The surface we are looking at belongs to an integrase from Solanaceae. It is mostly helical, with a connecting loop, and it presents a patch of aromatic and aliphatic side chains bordered by charged ones. Covering it is a minibinder of 88 residues in four helices. None of these binders has been made or assayed; every structure and every effect on binding is a prediction.

Here is the target: MAAPPIFQEGASLTRPPFFNGKYYGWWKNRMMDFIIAENYDLWNVVMDGPIIPTKLGADGTVLPKGRLELTPENKIALQNNAKAKNILICGLGPDEYNRISSCSTAKEIWDTLQTAHEGMSQMKKCKIDYLNRKYELFRMKDGETIQEMHSRFTSIIDEMDSLGE

And here is the starting binder: GEAEKVERLEAYYGASKAARDARRLIASDDEDLQEIGVELLMNAMDAVRRNGGEVPQSLYDRLPDEPEAVADEFIEVVEEIIERVLAE

Predicted complex (target, then binder):
């Protein structure tokens, strides 16, 4: 893993966003955008997992295909998982890489990081949800003009600034 | 129309308030509060973008390295956006 991961043609010097265990929310959103910009099929593999090439056995059971049974389309799907894995791995610091080192698919890596890091303390999660709802509630009042709404906003900001000293 | 202008302003006002609280959380000595602040700030930037405001990509890119500066710059960006919409 000495070389940088896959670079986009035309923007080949762009690197995936780096995650060292801090600010998971920022990293998750930036990595999603990065993967989508590379190839939406890669993002589908991250979300849904790889398409596993299969065949029917003699008794109707579903069996994996052997290497020589793969169609060109099967090979592309397996390549997409490998590409997505490499992008994710290149974006990880050592501790996070160690956490996912046993994962075999891009989906496993993504889900493992999500489980490890979206399990922030109940107090933090509740506080973020509370604050998000609080700010979504600023609304124009019945009978208020836009200028009156702006004046009300300015009063709130002045109060916030005085309390924050 | 007018209803759409109001919806944009409501979102921008909410984002401006959120960014100020995020700035205080980011400036604290508590790493948990800092993380809460960064997530709140990112949500505020997303809300402005979803509602048609131009938030420079550089703010997103710099966020983990310079969260206080990003918050301060975003507050200014939102103020400019609000002023432009009010002048419409």

The binder's first helix lies across the target's Tyr135, Phe138, Phe153 and Met160 and reaches the loop at Arg139 and Met140. Its second helix meets the target around Lys124 and Ile128. Each candidate is built on the best design so far, the current lead, and compared with it.

We begin with Lys17→Met, in the first helix, and the change is computed to be favorable. The lysine rests against the target's Tyr135, Phe153, Ile156 and Met160. Methionine keeps those neighbors and adds Phe138. A flexible, uncharged chain probably suits this greasy pocket better than one ending in a charge. Met17 is carried forward.

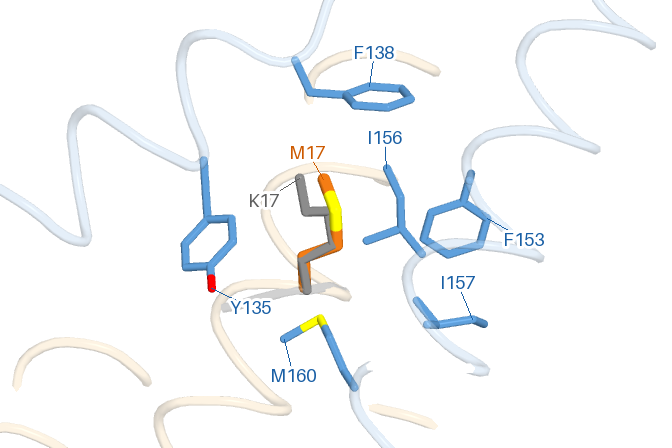
Lys17→Met, with the old side chain gray, the new one orange, and target residues including Tyr135, Phe138 and Phe153 blue. These views use one predicted model apiece and draw its polar contacts as dashes; some don't hold up in repeat predictions, and the text doesn't count them.

With Leu63→Arg + Asp65→Glu, in the third helix, computed binding goes up. The binder's Leu63 and Pro64 lean on the target's Trp26 beforehand, and that packing disappears, while neither new side chain finds a lasting partner. The contacts don't explain the gain. Both changes join the current lead.

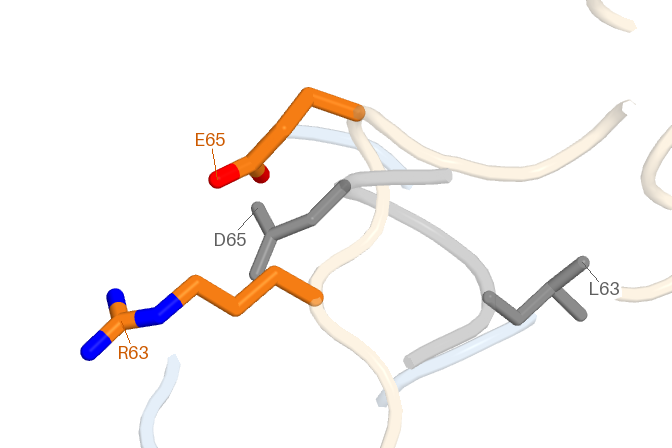
Leu63→Arg + Asp65→Glu, with the old binder overlaid on the new pose and no target residue near enough to draw.

Next comes Met17→His + Ile36→Arg + Arg62→Leu + Val70→Leu, which is predicted to bind far worse. This candidate cannot be placed reliably on the target, so we have only the old contacts to go on. Met17 fills the aromatic pocket, Ile36 lies against the target's Lys124, Lys127 and Ile128, and binder positions 62 and 70 sit by the target's Trp26. Putting polar groups at the first two sites may be costly, but we can't single out any change.

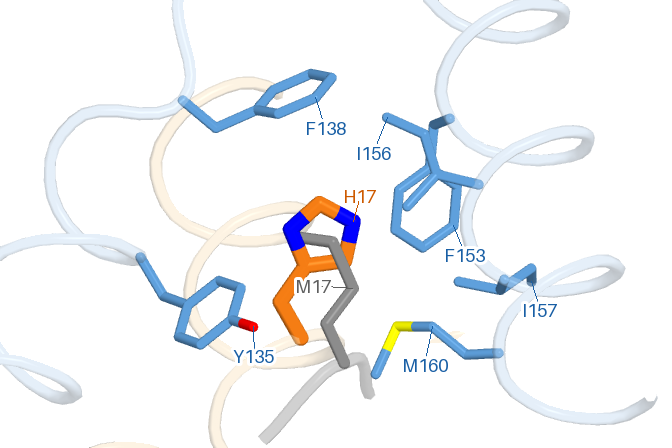
Met17→His among the target's Tyr135, Phe138, Phe153 and Met160.

Asp21→Glu, in the first helix, leaves computed binding about the same. Aspartate hydrogen-bonds to the target's Tyr135. The longer glutamate loses that bond, stays against the ring and reaches the target's Leu131, perhaps an even trade. The current lead stands.

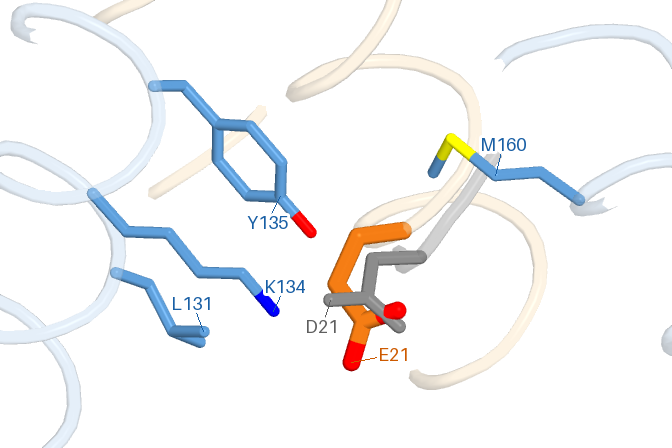
Asp21→Glu beside the target's Leu131, Lys134 and Tyr135.

The candidate Glu10→Arg + Met17→Leu + Ile36→Leu + Met45→Leu underperforms badly in silico. The binder's Glu10 lies along the target's Arg139 and hydrogen-bonds to the backbone of Met140. Arginine bonds to the backbone of the target's Glu136 instead and brings a positive charge close to Arg139. Leu17 trades the target's Phe138 and Met160 for Ile157, Leu36 loses the target's Lys124, and position 45 stays off the interface. Repulsion and altered packing are both plausible causes.

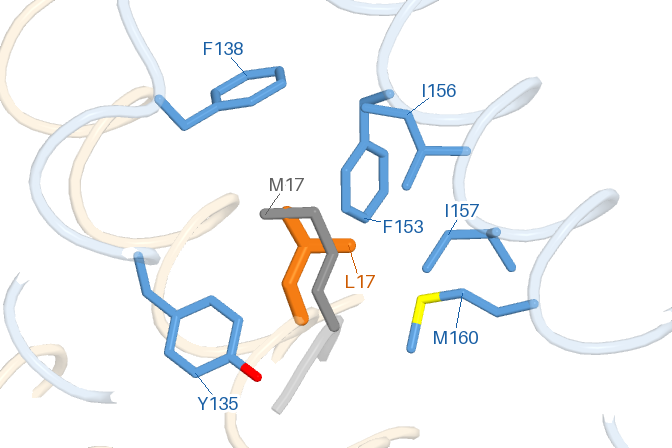
Met17→Leu with the target's Tyr135, Phe138, Ile157 and Met160.

With Glu10→Asn + Glu35→Pro, the modelled interface deteriorates. Asparagine preserves the contacts with the target's Arg139 and Met140, though without a negative charge. Proline gives up a salt bridge to the target's Lys124 and, lacking an amide hydrogen, may disturb the binder's second helix. Either change could be responsible.

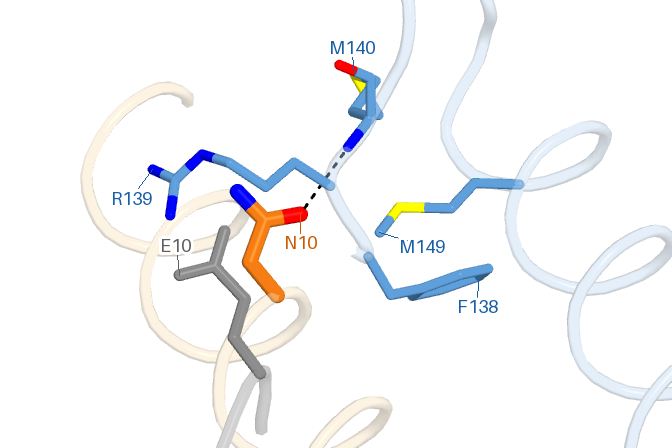
Glu10→Asn next to the target's Arg139, Met140 and Met149.

Now take Tyr13→Met, in the first helix, which is computed to be roughly neutral. Both side chains nestle among the target's Phe138, Met149, His150 and Phe153, but only tyrosine hydrogen-bonds to His150. That bond seems dispensable, or is offset by packing gained elsewhere. The change is not adopted here.

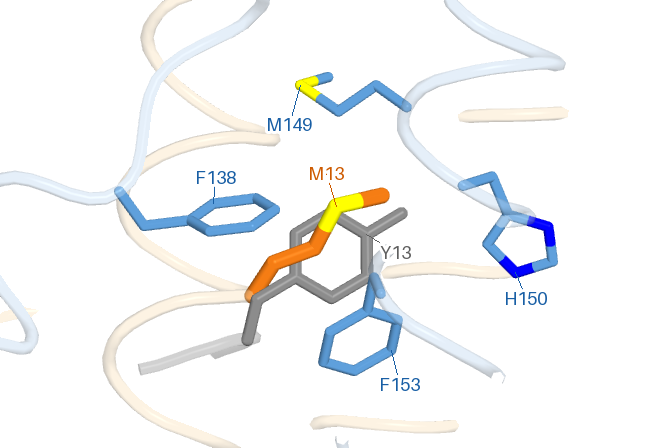
Tyr13→Met among the target's Phe138, Met149, His150 and Phe153.

Glu2→Ser + Asp21→Gln + Arg24→Lys + Tyr60→Phe is predicted to bind about as well as the current lead, which stays. Ser2 loses only a glancing touch on the target's Ile146, and Gln21 keeps the hydrogen bond to the target's Tyr135. Lys24 gains one to the backbone of the target's Met160, while Phe60 retains a backbone bond to the target's Arg30 but stops packing against it.

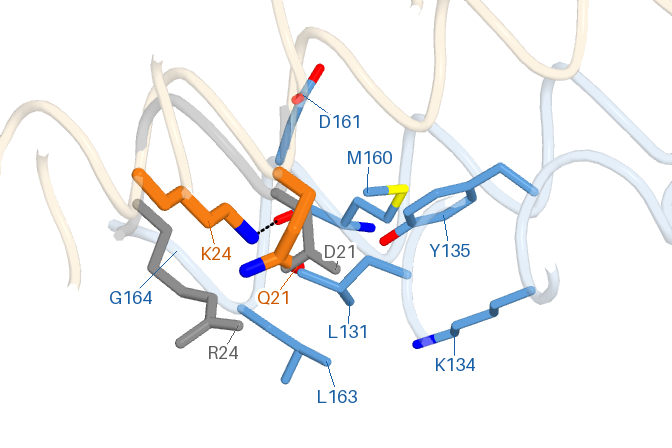
Asp21→Gln + Arg24→Lys near the target's Tyr135, Met160 and Gly164.

For Asp21→Gln + Gln57→Glu, computed binding holds level. This time Gln21 rests on the target's Leu131 and Tyr135 without the hydrogen bond. Glu57, in the third helix, forms a salt bridge with the target's Arg30, where glutamine has no stable partner. The new charge pair brings no evident net benefit, and neither change is kept.

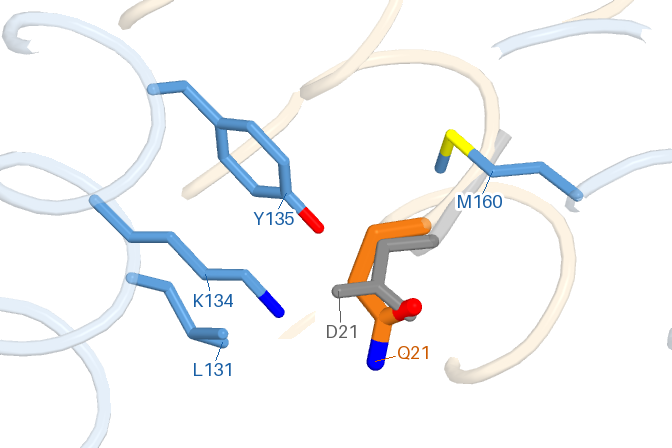
Asp21→Gln beside the target's Leu131, Lys134 and Tyr135.

The combination Glu10→Arg + Met17→Leu + Arg24→Lys + Asp46→Glu is computed to be strongly unfavorable. Arg10 again shifts its hydrogen bond from the target's Met140 to Glu136, and Leu17 again loses the target's Met160. Lys24 bonds to that methionine's backbone, and position 46 has no lasting contact. Two large setbacks now share Arg10 and Leu17, which casts suspicion on the pair without separating them.

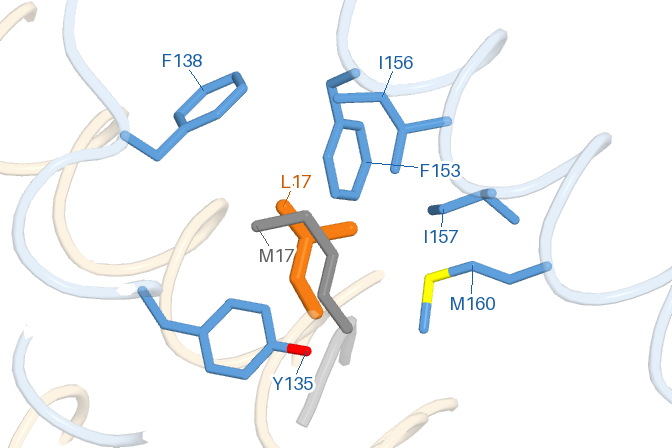
Met17→Leu amid the target's Phe138, Phe153, Ile156 and Met160.

Met42→Trp, in the second helix, makes little difference in silico. Methionine touches the target's Trp26 and Asn29, and tryptophan touches only Trp26. The larger ring apparently finds nothing more to grip, so Met42 remains.

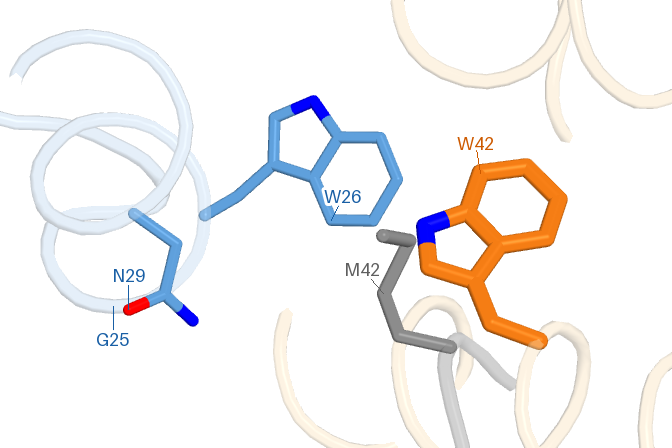
Met42→Trp by the target's Gly25, Trp26 and Asn29.

With Gly14→Glu + Arg62→Met, computed binding goes down sharply. The binder's Gly14 just grazes the target's Tyr135, whereas glutamate presses against Tyr135 and Glu136 and forms a salt bridge with Arg139. Position 62 only brushes the target's Trp26 either way. These added contacts don't account for the loss. Possibly glycine lets the first helix sit close and a side chain crowds it, but the change is never seen alone.

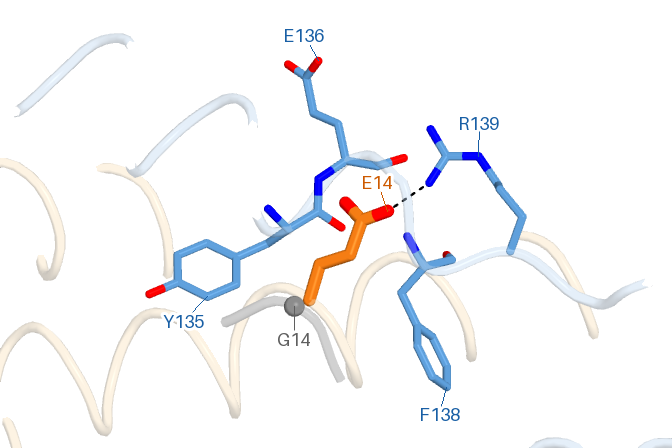
Gly14→Glu facing the target's Tyr135, Glu136 and Arg139.

Leu9→Val + Glu10→Val + Asp32→Gln + Pro64→Val is predicted to bind much worse. Leu9 packs against the target's Ile146 and Met149, and the shorter valine scarcely reaches the latter. Val10 cannot hydrogen-bond to the target's Met140 as glutamate does. Gln32 exchanges a salt bridge with the target's Lys124 for contact with Met120, and Val64 loses the target's Tyr23. Several anchors slip together, so the cost may be shared.

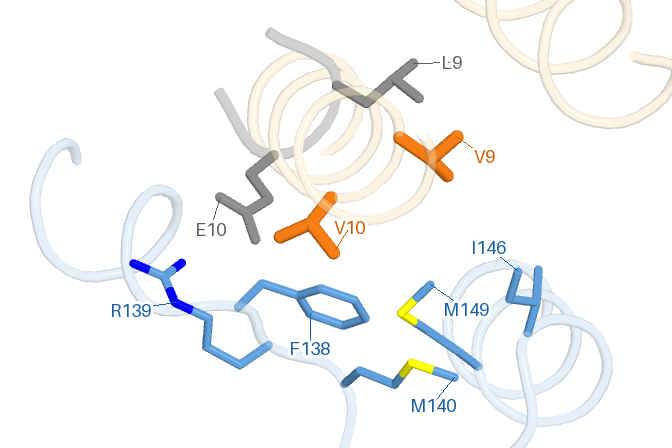
Leu9→Val + Glu10→Val near the target's Arg139, Met140, Ile146 and Met149.

Then we have Tyr13→Met + Asp21→Glu + Leu33→Asp + Pro64→Ala, and the modelled interface improves. Met13 keeps tyrosine's packing partners, and Glu21 now reaches the target's Leu131 while retaining the hydrogen bond to Tyr135. Asp33 forms a salt bridge with the target's Lys127, where leucine makes no lasting contact, and Ala64 lets go of the target's Tyr23. Elsewhere, the binder's Arg23 pairs with the target's Asp161.

The changes at 13 and 21 are each neutral alone, so Asp33 is an appealing explanation, but Ala64 or a joint effect could matter too. All four enter the current lead.

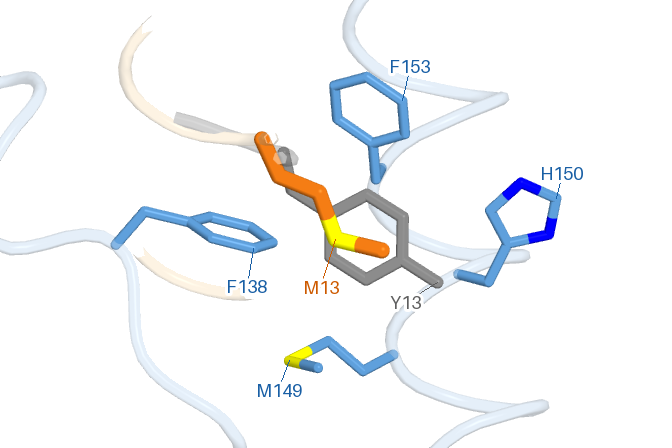
Tyr13→Met surrounded by the target's Phe138, Met149, His150 and Phe153.

Glu79→Asp, in the fourth helix, leaves predicted binding essentially unchanged. A faint touch on the target's Ile157 becomes a faint touch on Phe153. Shortening such a peripheral acid seems to matter little, and Glu79 stays.

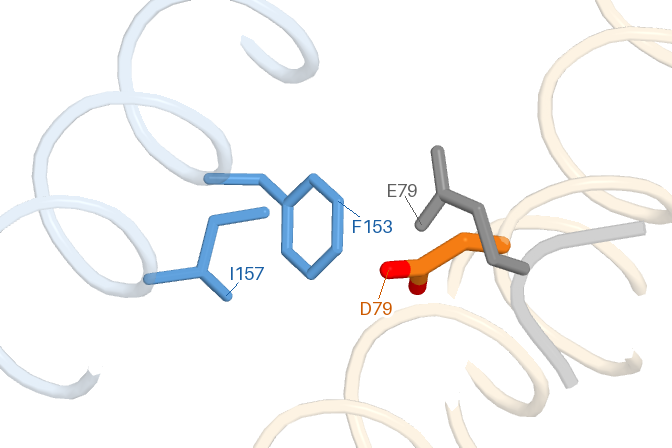
Glu79→Asp with the target's Phe153 and Ile157.

Leu40→Met + Asp46→His, both in the second helix, underperforms in silico. Met40 keeps the target's Leu131 but swaps Asn132 for Tyr135. His46, at a previously unengaged position, meets the target's Pro94 and hydrogen-bonds to Asp95. The contacts give no clear reason for the decline, and both changes are dropped.

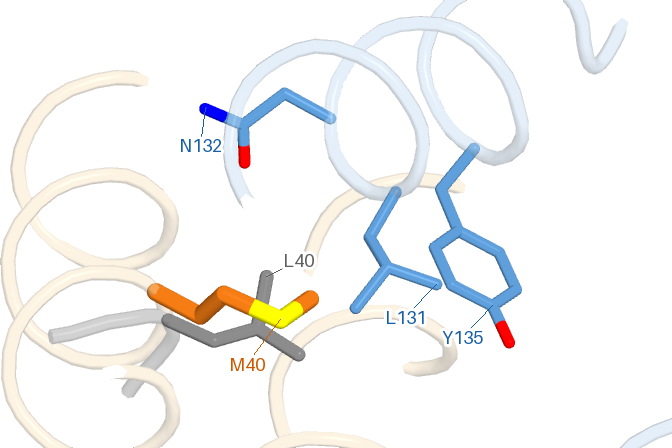
Leu40→Met against the target's Leu131, Asn132 and Tyr135.

The best design overall therefore carries Tyr13→Met + Lys17→Met + Asp21→Glu + Leu33→Asp + Leu63→Arg + Pro64→Ala + Asp65→Glu. It is predicted to bind far better than the start, and its interface is modelled with confidence.

Here is its sequence: GEAEKVERLEAYMGASMAAREARRLIASDDEDDQEIGVELLMNAMDAVRRNGGEVPQSLYDRRAEEPEAVADEFIEVVEEIIERVLAE

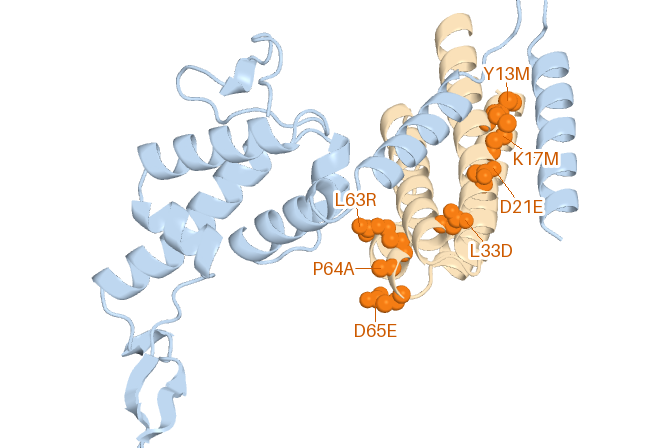
The whole final complex, with the target pale blue, the binder pale orange, and side chains that differ from the start as orange spheres.

So what does this target want? The predictions favor a first helix that lays nonpolar side chains into the patch around the target's Phe138, Met149 and Phe153. Methionine at binder position 17 has the clearest support, as the only change to help on its own. Position 13 accepts tyrosine or methionine, and position 21 accepts aspartate, glutamate or glutamine against the target's Tyr135. The binder's Leu9, Ile36 and Leu40 extend the packing.

Around that core, the favored design offers polar partners: Glu10 for the backbone of the target's Met140, acids at 32, 33 and 35 for the target's Lys124 and Lys127, and arginines at 20 and 23 for the target's Asp161. The binder's Arg63 and Glu65 are favored together, for reasons we cannot see.

The cautions all come from combined changes, so hold them loosely. The predictions disfavor binders with arginine or valine at 10, histidine or leucine at 17, glutamate in place of Gly14, a shortened side chain at 9, proline at 35 or arginine at 36. They also give no automatic reward for extra contacts at the rim, and they favor keeping the pocket filled and the loop anchored.